User: The target is a DUF86 domain-containing protein from Bacteroidota.

Target sequence: MSDILYSTELIESFITGTNSFEVYCKDLKTKGAVERHLGIIGEAVNKFLKESDQNKLVHAVQMISLRNRLIHSYDVVDDAIIWSIITRHLSPLKLEVQQKLGQ

Starting minibinder: HSSSSSSEEKEKILFDALMLIYQTLKKEIKDNPDKKEKGKKIIVELNDAGDDVEKNIKAIKEFIELVKDEEDKKKLEEQLKKLEAL

This is the structural model for those sequences.
Amino acid sequence: MSDILYSTELIESFITGTNSFEVYCKDLKTKGAVERHLGIIGEAVNKFLKESDQNKLVHAVQMISLRNRLIHSYDVVDDAIIWSIITRHLSPLKLEVQQKLGQ
Amino acid sequence: HSSSSSSEEKEKILFDALMLIYQTLKKEIKDNPDKKEKGKKIIVELNDAGDDVEKNIKAIKEFIELVKDEEDKKKLEEQLKKLEAL
Repeated sequence: MSDILYSTELIESFITGTNSFEVYCKDLKTKGAVERHLGIIGEAVNKFLKESDQNKLVHAVQMISLRNRLIHSYDVVDDAIIWSIITRHLSPLKLEVQQKLGQ
Repeated sequence: HSSSSSSEEKEKILFDALMLIYQTLKKEIKDNPDKKEKGKKIIVELNDAGDDVEKNIKAIKEFIELVKDEEDKKKLEEQLKKLEAL
């Protein structure tokens, strides 16, 4: 579970200076780093949070399985979904993991 | 403290809708690649809407217009009803 928190915090750090979707789309280094850490989060969620009242986390794991599709069929739709995930939906995952770690 | 359960429910509905939209759009693009730009604009519109229920309803309705598959359309309409009930 700490891997999830660590990679989430790294993604947040990576996009601190990225203020719009348009900027994100052109920043290939940031996109690569974000996608790598979304992959790490997904493997960790699938491994550590597969039990109990985890329906929302199951949906988060579904985002992570998209990692293989992003590598093979990268397009602007994938950029848009990733941008929405990292700017709107990563914080609820982080909070849930923190609660499970007793933090 | 005043953490609203309605706010938590809204976040659940919005996330579920986003993932359903993404999955549905990837299928629709396989059949019609021209939907790619429209679908992307709708996902960005959802992001820009944030937690504004009315703006999200509008964006989801726009996405449903793109969908040919009746089962996928029904799933999206179910998510829309949950959001409208807020």

All structures and outcomes here are computed predictions, not experimental measurements.

Does the binder mutation M19F enhance binding to the target?

Reply: No, predicted binding falls sharply. M19, in the binder's first helix, rests against target Q62, whereas the phenylalanine design finds no reliable binding position. A rigid ring may not fit where flexible methionine does. The starting design remains the baseline.

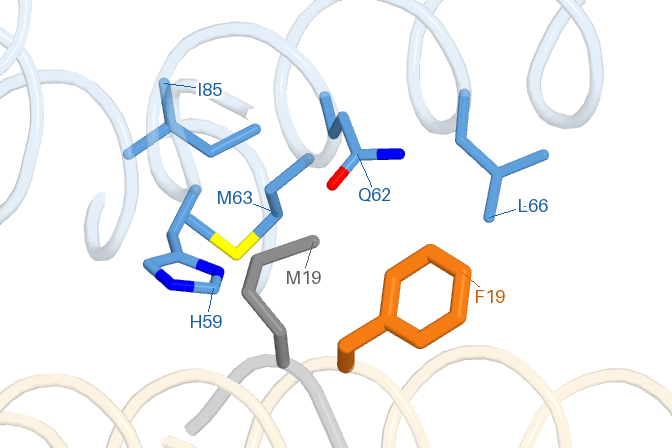
M19F near target Q62, M63 and L66, with the old side chain gray, the new one orange and target residues blue. Dashes in these pictures mark polar contacts in a single prediction; the text counts only contacts that most of the models share.

User: What does F15W do to the strength of the complex?

Reply: Nothing notable is predicted, so F15 stays. In the first helix, F15 touches target H59, M63 and H89. Tryptophan keeps H89 but exchanges the others for I85, apparently an even trade.

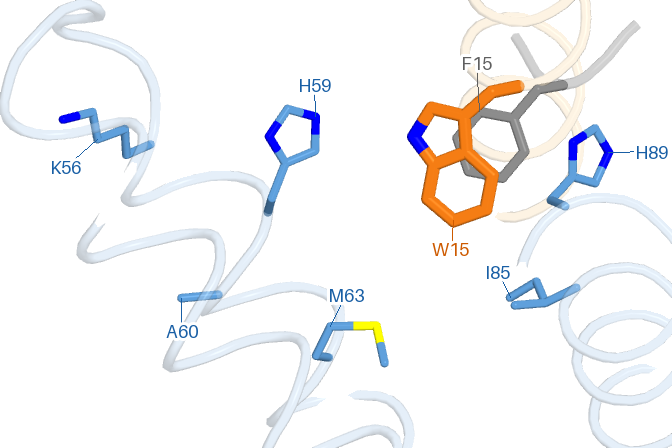
F15W with target H59, M63, I85 and H89.

User: Would you expect K40F to help this binder engage the target?

Reply: No, it is expected to hinder engagement. K40, in the second helix, lies against target F21 and V76. Phenylalanine keeps both and reaches target A80, but binder K36 loses target V76. Lysine's flexible stem may already supply the nonpolar contact this patch needs.

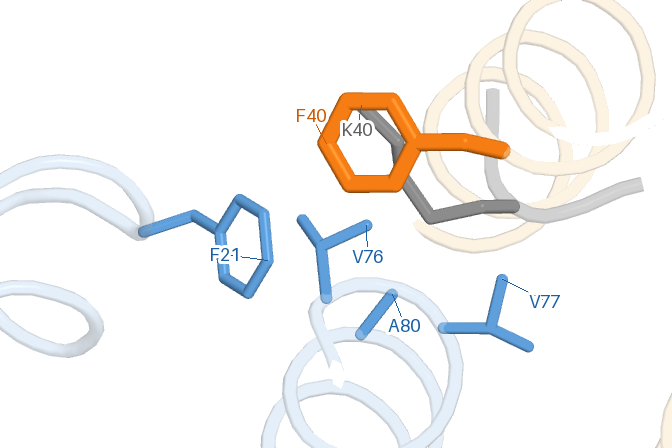
K40F beside target F21, V76 and A80.

User: Would the L25V design outcompete the baseline for the target?

Reply: No, it is predicted to lose badly. Binder L25 meets target V77, and with valine the binder cannot be placed with confidence. Valine is shorter and less suited to helices, so both reach and helix stability may suffer.

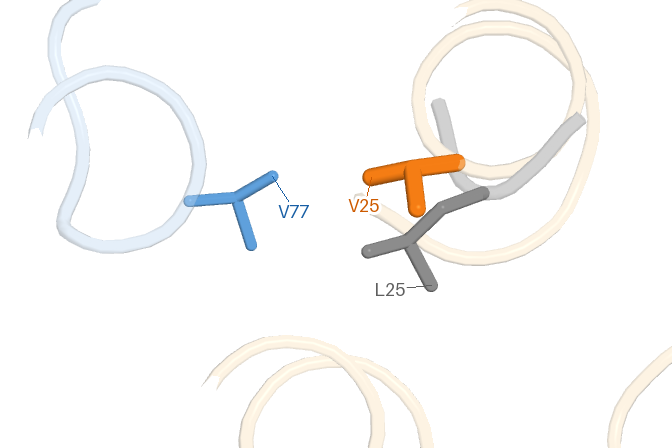
L25V laid onto the baseline's pose, beside target V77.

User: How would binding shift if the binder took on N47A?

Reply: It is predicted to strengthen, and this design becomes the baseline. N47, in the second helix, touches target S84 and hydrogen bonds to T87. Alanine keeps only the S84 contact, while binder K36 gains target V77. A small, helix-favoring residue seems worth more here than the hydrogen bond.

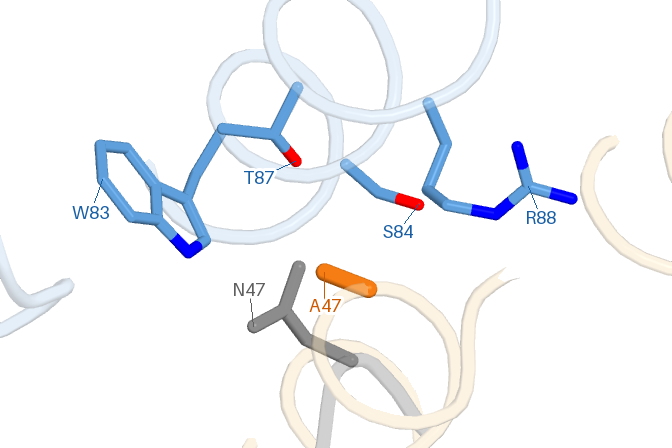
N47A with target W83, S84 and T87.

User: Will L18I let the binder engage the target more strongly?

Reply: No, far less strongly in the prediction. Binder L18 sits against target I81 and S84, but isoleucine meets R88 and H89 as the binder shifts. Binder Y22 also loses target V77. Branching next to the backbone may keep the first helix from seating as before.

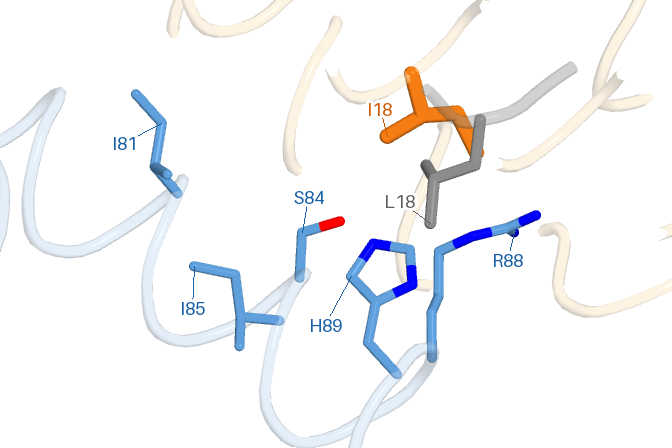
L18I among target I81, S84, R88 and H89.

User: Does the design with E11N and A59L enhance binding?

Reply: Yes, predicted binding improves, and both mutations join the baseline. Binder position 11 stays against target P92, but its hydrogen bond moves from target H89 to R88. Position 59, in the third helix, has no lasting target contact before or after, though leucine could firm up the binder's core. Neither mutation can be credited alone.

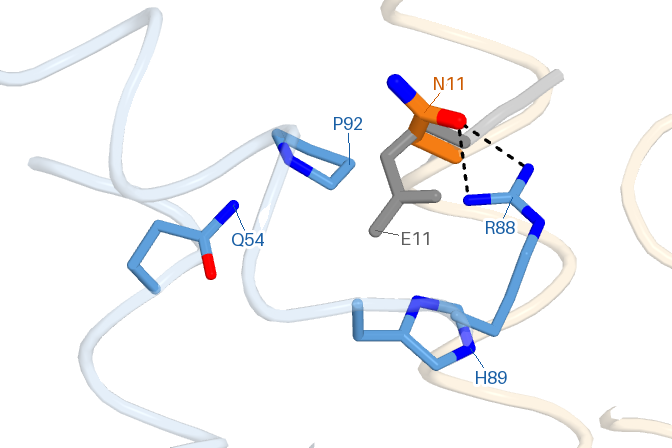
E11N with target R88, H89 and P92.

User: What do L14F and F15L together do to the strength of the complex?

Reply: Nothing notable in the model, so the baseline stands. Binder L14 only grazes target R88 and H89, while F14 settles against R88. Binder F15, which in this baseline meets target K56, L57 and H89, gives way to a leucine against Q62, M63 and H89. The contacts rearrange without a net gain.

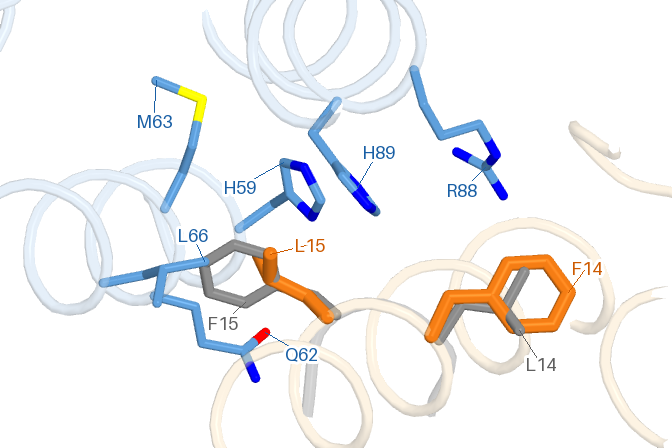
L14F and F15L near target Q62, M63, R88 and H89, with the old binder laid onto the new pose.

User: Would you expect K30R to help the binder engage the target?

Reply: No, it is expected to hinder engagement greatly. Neither residue at this first-helix position holds a target contact, yet binder N11 loses its hydrogen bond to target R88, and binder F15 leaves target K56. The local contacts do not explain these distant losses.

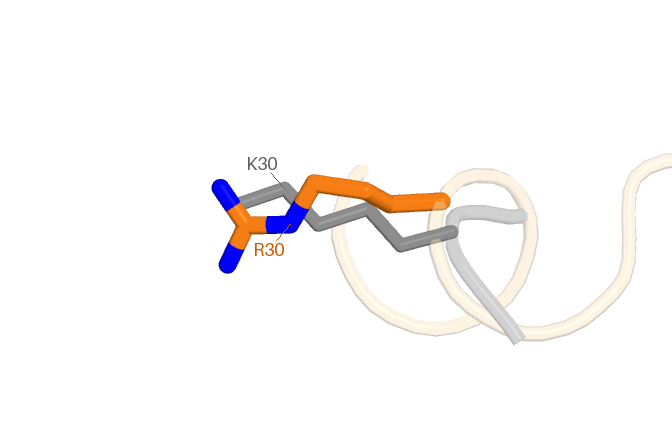
K30R with the old binder laid onto the new pose and no target residue close enough to draw.

User: Would the F15Y design outcompete the baseline?

Reply: No, it is predicted to lose by a wide margin. Tyrosine keeps target H89 but trades K56 and L57 for H59 and Q62. The binder moves, and its N11 loses target R88 and P92. Since larger tryptophan was tolerated earlier, the polar hydroxyl is a likelier cause than size.

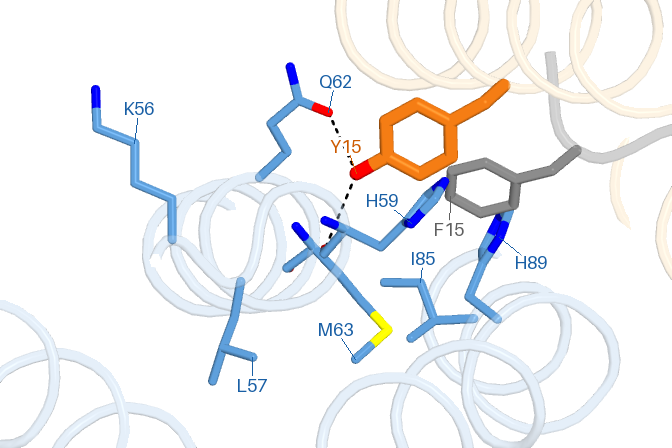
F15Y with target K56, L57, H59, Q62 and H89.

User: How would binding shift with L46V?

Reply: It would likely weaken greatly. L46, in the second helix, only brushes target S84, yet the valine design has no dependable docked arrangement. Leucine may support the binder's own fold in a way that shorter, beta-branched valine cannot.

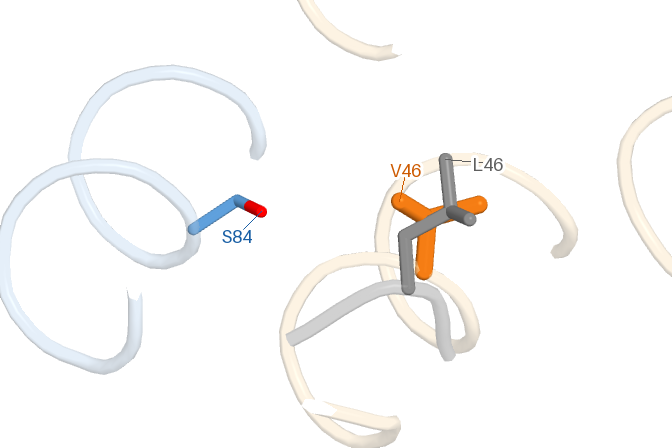
L46V laid onto the baseline's pose, near target S84.

User: Will A47S let the binder engage the target more strongly?

Reply: No, about as strongly by prediction, so A47 stays. Both residues touch target S84, and with serine the backbone of binder I43 also hydrogen bonds to it. With serine matching alanine and alanine beating asparagine, small size seems to matter more than polarity.

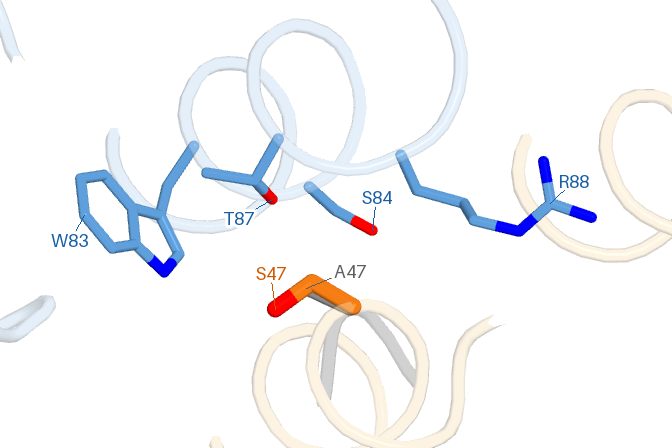
A47S beside target W83, S84 and T87.

User: Does the D16P design enhance binding?

Reply: No, it greatly reduces predicted binding. Binder D16 forms a salt bridge with target K56, while proline makes no stable contact. Proline also lacks the backbone NH that a helix needs, so it probably distorts the first helix as well as removing the charge.

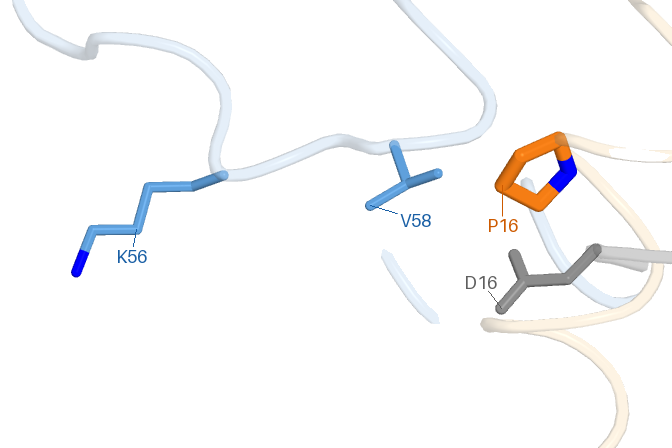
D16P near target K56 and V58.

User: What does F15L alone do to the strength of the complex?

Reply: It strengthens the modelled complex and enters the baseline. Leucine keeps target H89 and exchanges K56 and L57 for H59, Q62 and M63. Binder D16 and the K12 backbone gain hydrogen bonds to target Q62, and binder L18 reaches target L66. The smaller side chain may let the helix nestle against this stretch. This also suggests that L14F cancelled the benefit in the earlier pair.

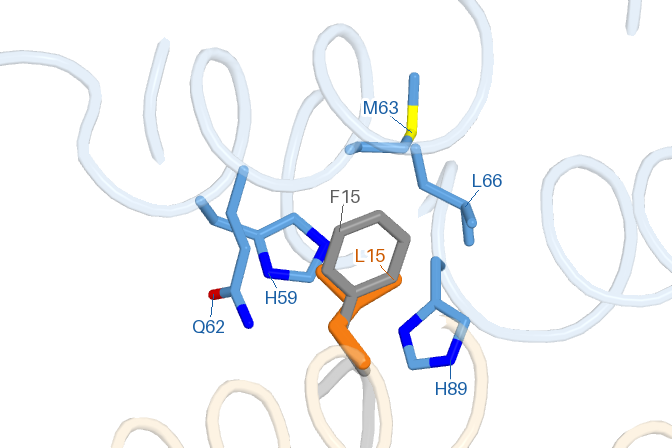
F15L among target H59, Q62, M63 and H89, with the old binder laid onto the new pose.

User: Would you expect K12Q with Q23E to help engagement?

Reply: No, the pair is expected to hinder it severely. Binder Q12 still hydrogen bonds to target Q62, as K12 does through its backbone, and position 23 skims target R69 either way. However, the binder shifts, and its L15 loses target Q62 and M63. Both mutations make the binder more negative, but their effects cannot be separated.

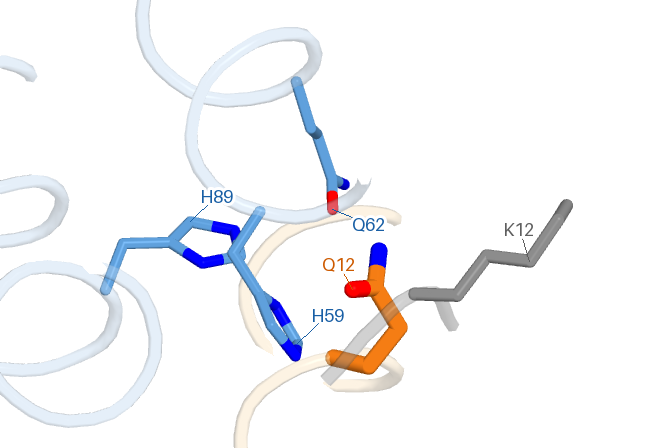
K12Q with target H59, Q62 and H89.

User: Would K30R, now alongside L15, outcompete the baseline?

Reply: No, it is again predicted to lose heavily. Position 30 still holds no target contact, but binder K12, L18 and M19 lose target Q62, L66 and R69, respectively. The effect appears indirect, and its cause is unclear.

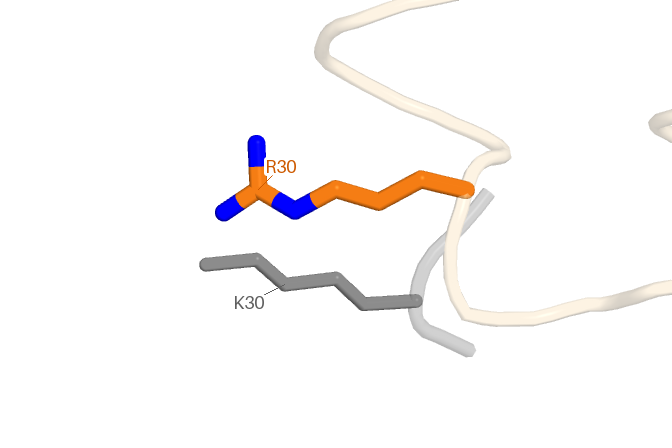
K30R, with no target residue near enough to show.

User: How would binding shift if the binder took on K40L?

Reply: It would likely weaken. Leucine touches target F21 and V76 just as lysine does, but the binder repositions, losing the hydrogen bonds from its N11 to target R88 and its K12 to target Q62. Both hydrophobic replacements fare worse, suggesting that lysine's charge or flexibility matters.

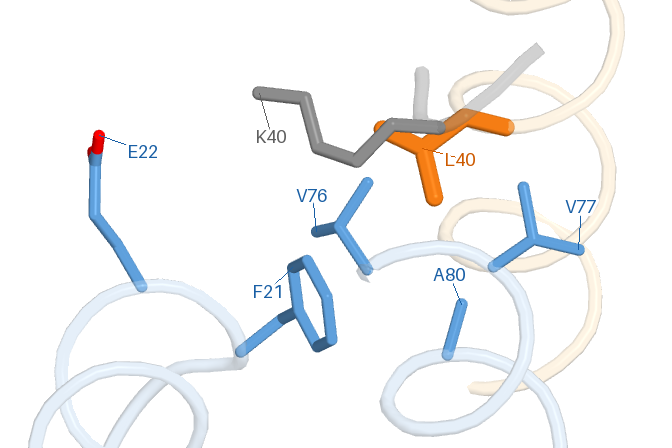
K40L near target F21, E22 and V76.

User: Will K30R with D31G let the binder engage more strongly?

Reply: No, predicted engagement is about the same, and neither is kept. Neither position contacts the target steadily, before or after, though binder K26 loses target I71. K30R alone does far worse on this baseline, so D31G appears to offset it, for reasons the contacts do not reveal.

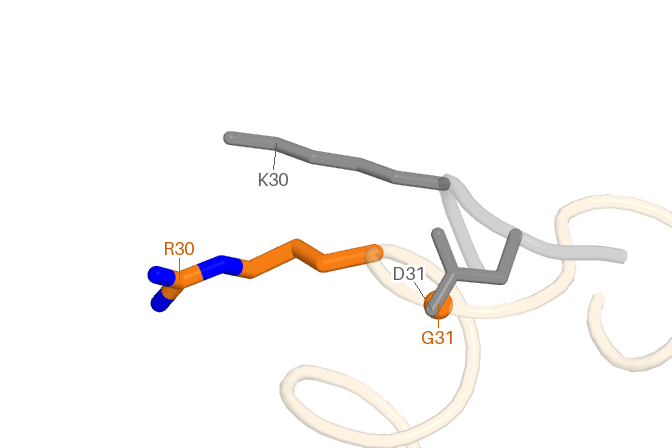
K30R and D31G, with no target residue close enough to draw.

User: Does the K10R design enhance binding?

Reply: No, predicted binding is essentially unaltered, so K10 stays. Lysine and arginine both make only glancing contact with target R88, consistent with a tolerant spot at the interface's edge.

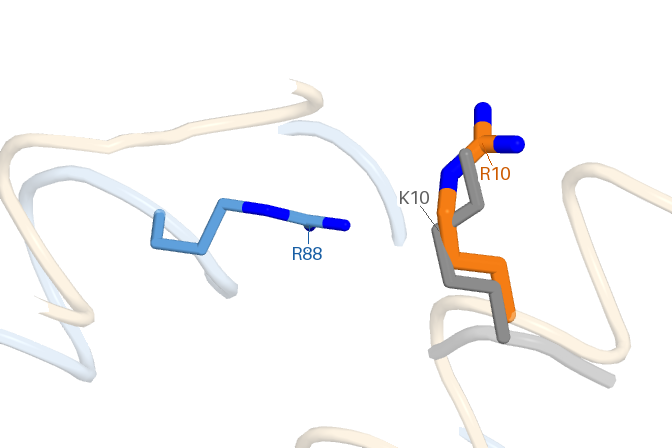
K10R beside target R88.

User: Which design is best overall?

Reply: The one carrying E11N, F15L, N47A and A59L. It is predicted to bind far better than the start, with a confidently modelled interface.

Final sequence: HSSSSSSEEKNKILLDALMLIYQTLKKEIKDNPDKKEKGKKIIVELADAGDDVEKNIKLIKEFIELVKDEEDKKKLEEQLKKLEAL

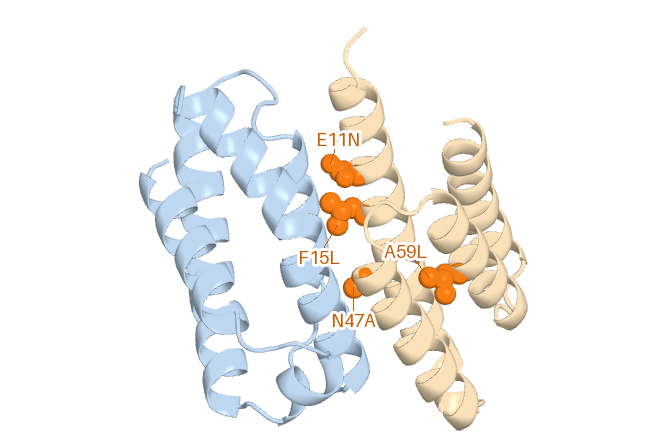
The final complex, with the target pale blue, the binder pale orange and side chains that differ from the start as orange spheres.

User: What does this target want from a binder?

Reply: The predictions favor a first helix with a well-fitted hydrophobic face: leucine at 15 against target H59, Q62, M63 and H89, leucine at 18 against L66, I81 and S84, methionine at 19 against S65, L66 and R69, and leucine at 25 against V77. Binder Y22 lies against target V77 and I81 and hydrogen bonds to D78. Polar residues flank this face, with binder N11 bonding to target R88, binder D16 to target Q62, and binder K26 pairing with target D75 and D78.

On the second helix, they favor lysine at 40 beside target F21 and V76, nonpolar I43 and V44 over target A80, and a small residue at 47 against target W83 and S84.

They disfavor beta-branched replacements for leucines 18, 25 and 46, phenylalanine at 19, tyrosine at 15, proline at 16, hydrophobic replacements at 40, K12Q paired with Q23E, and K30R on its own. Even conservative mutations can be costly in these models, so each is best judged by how the whole binder sits afterward.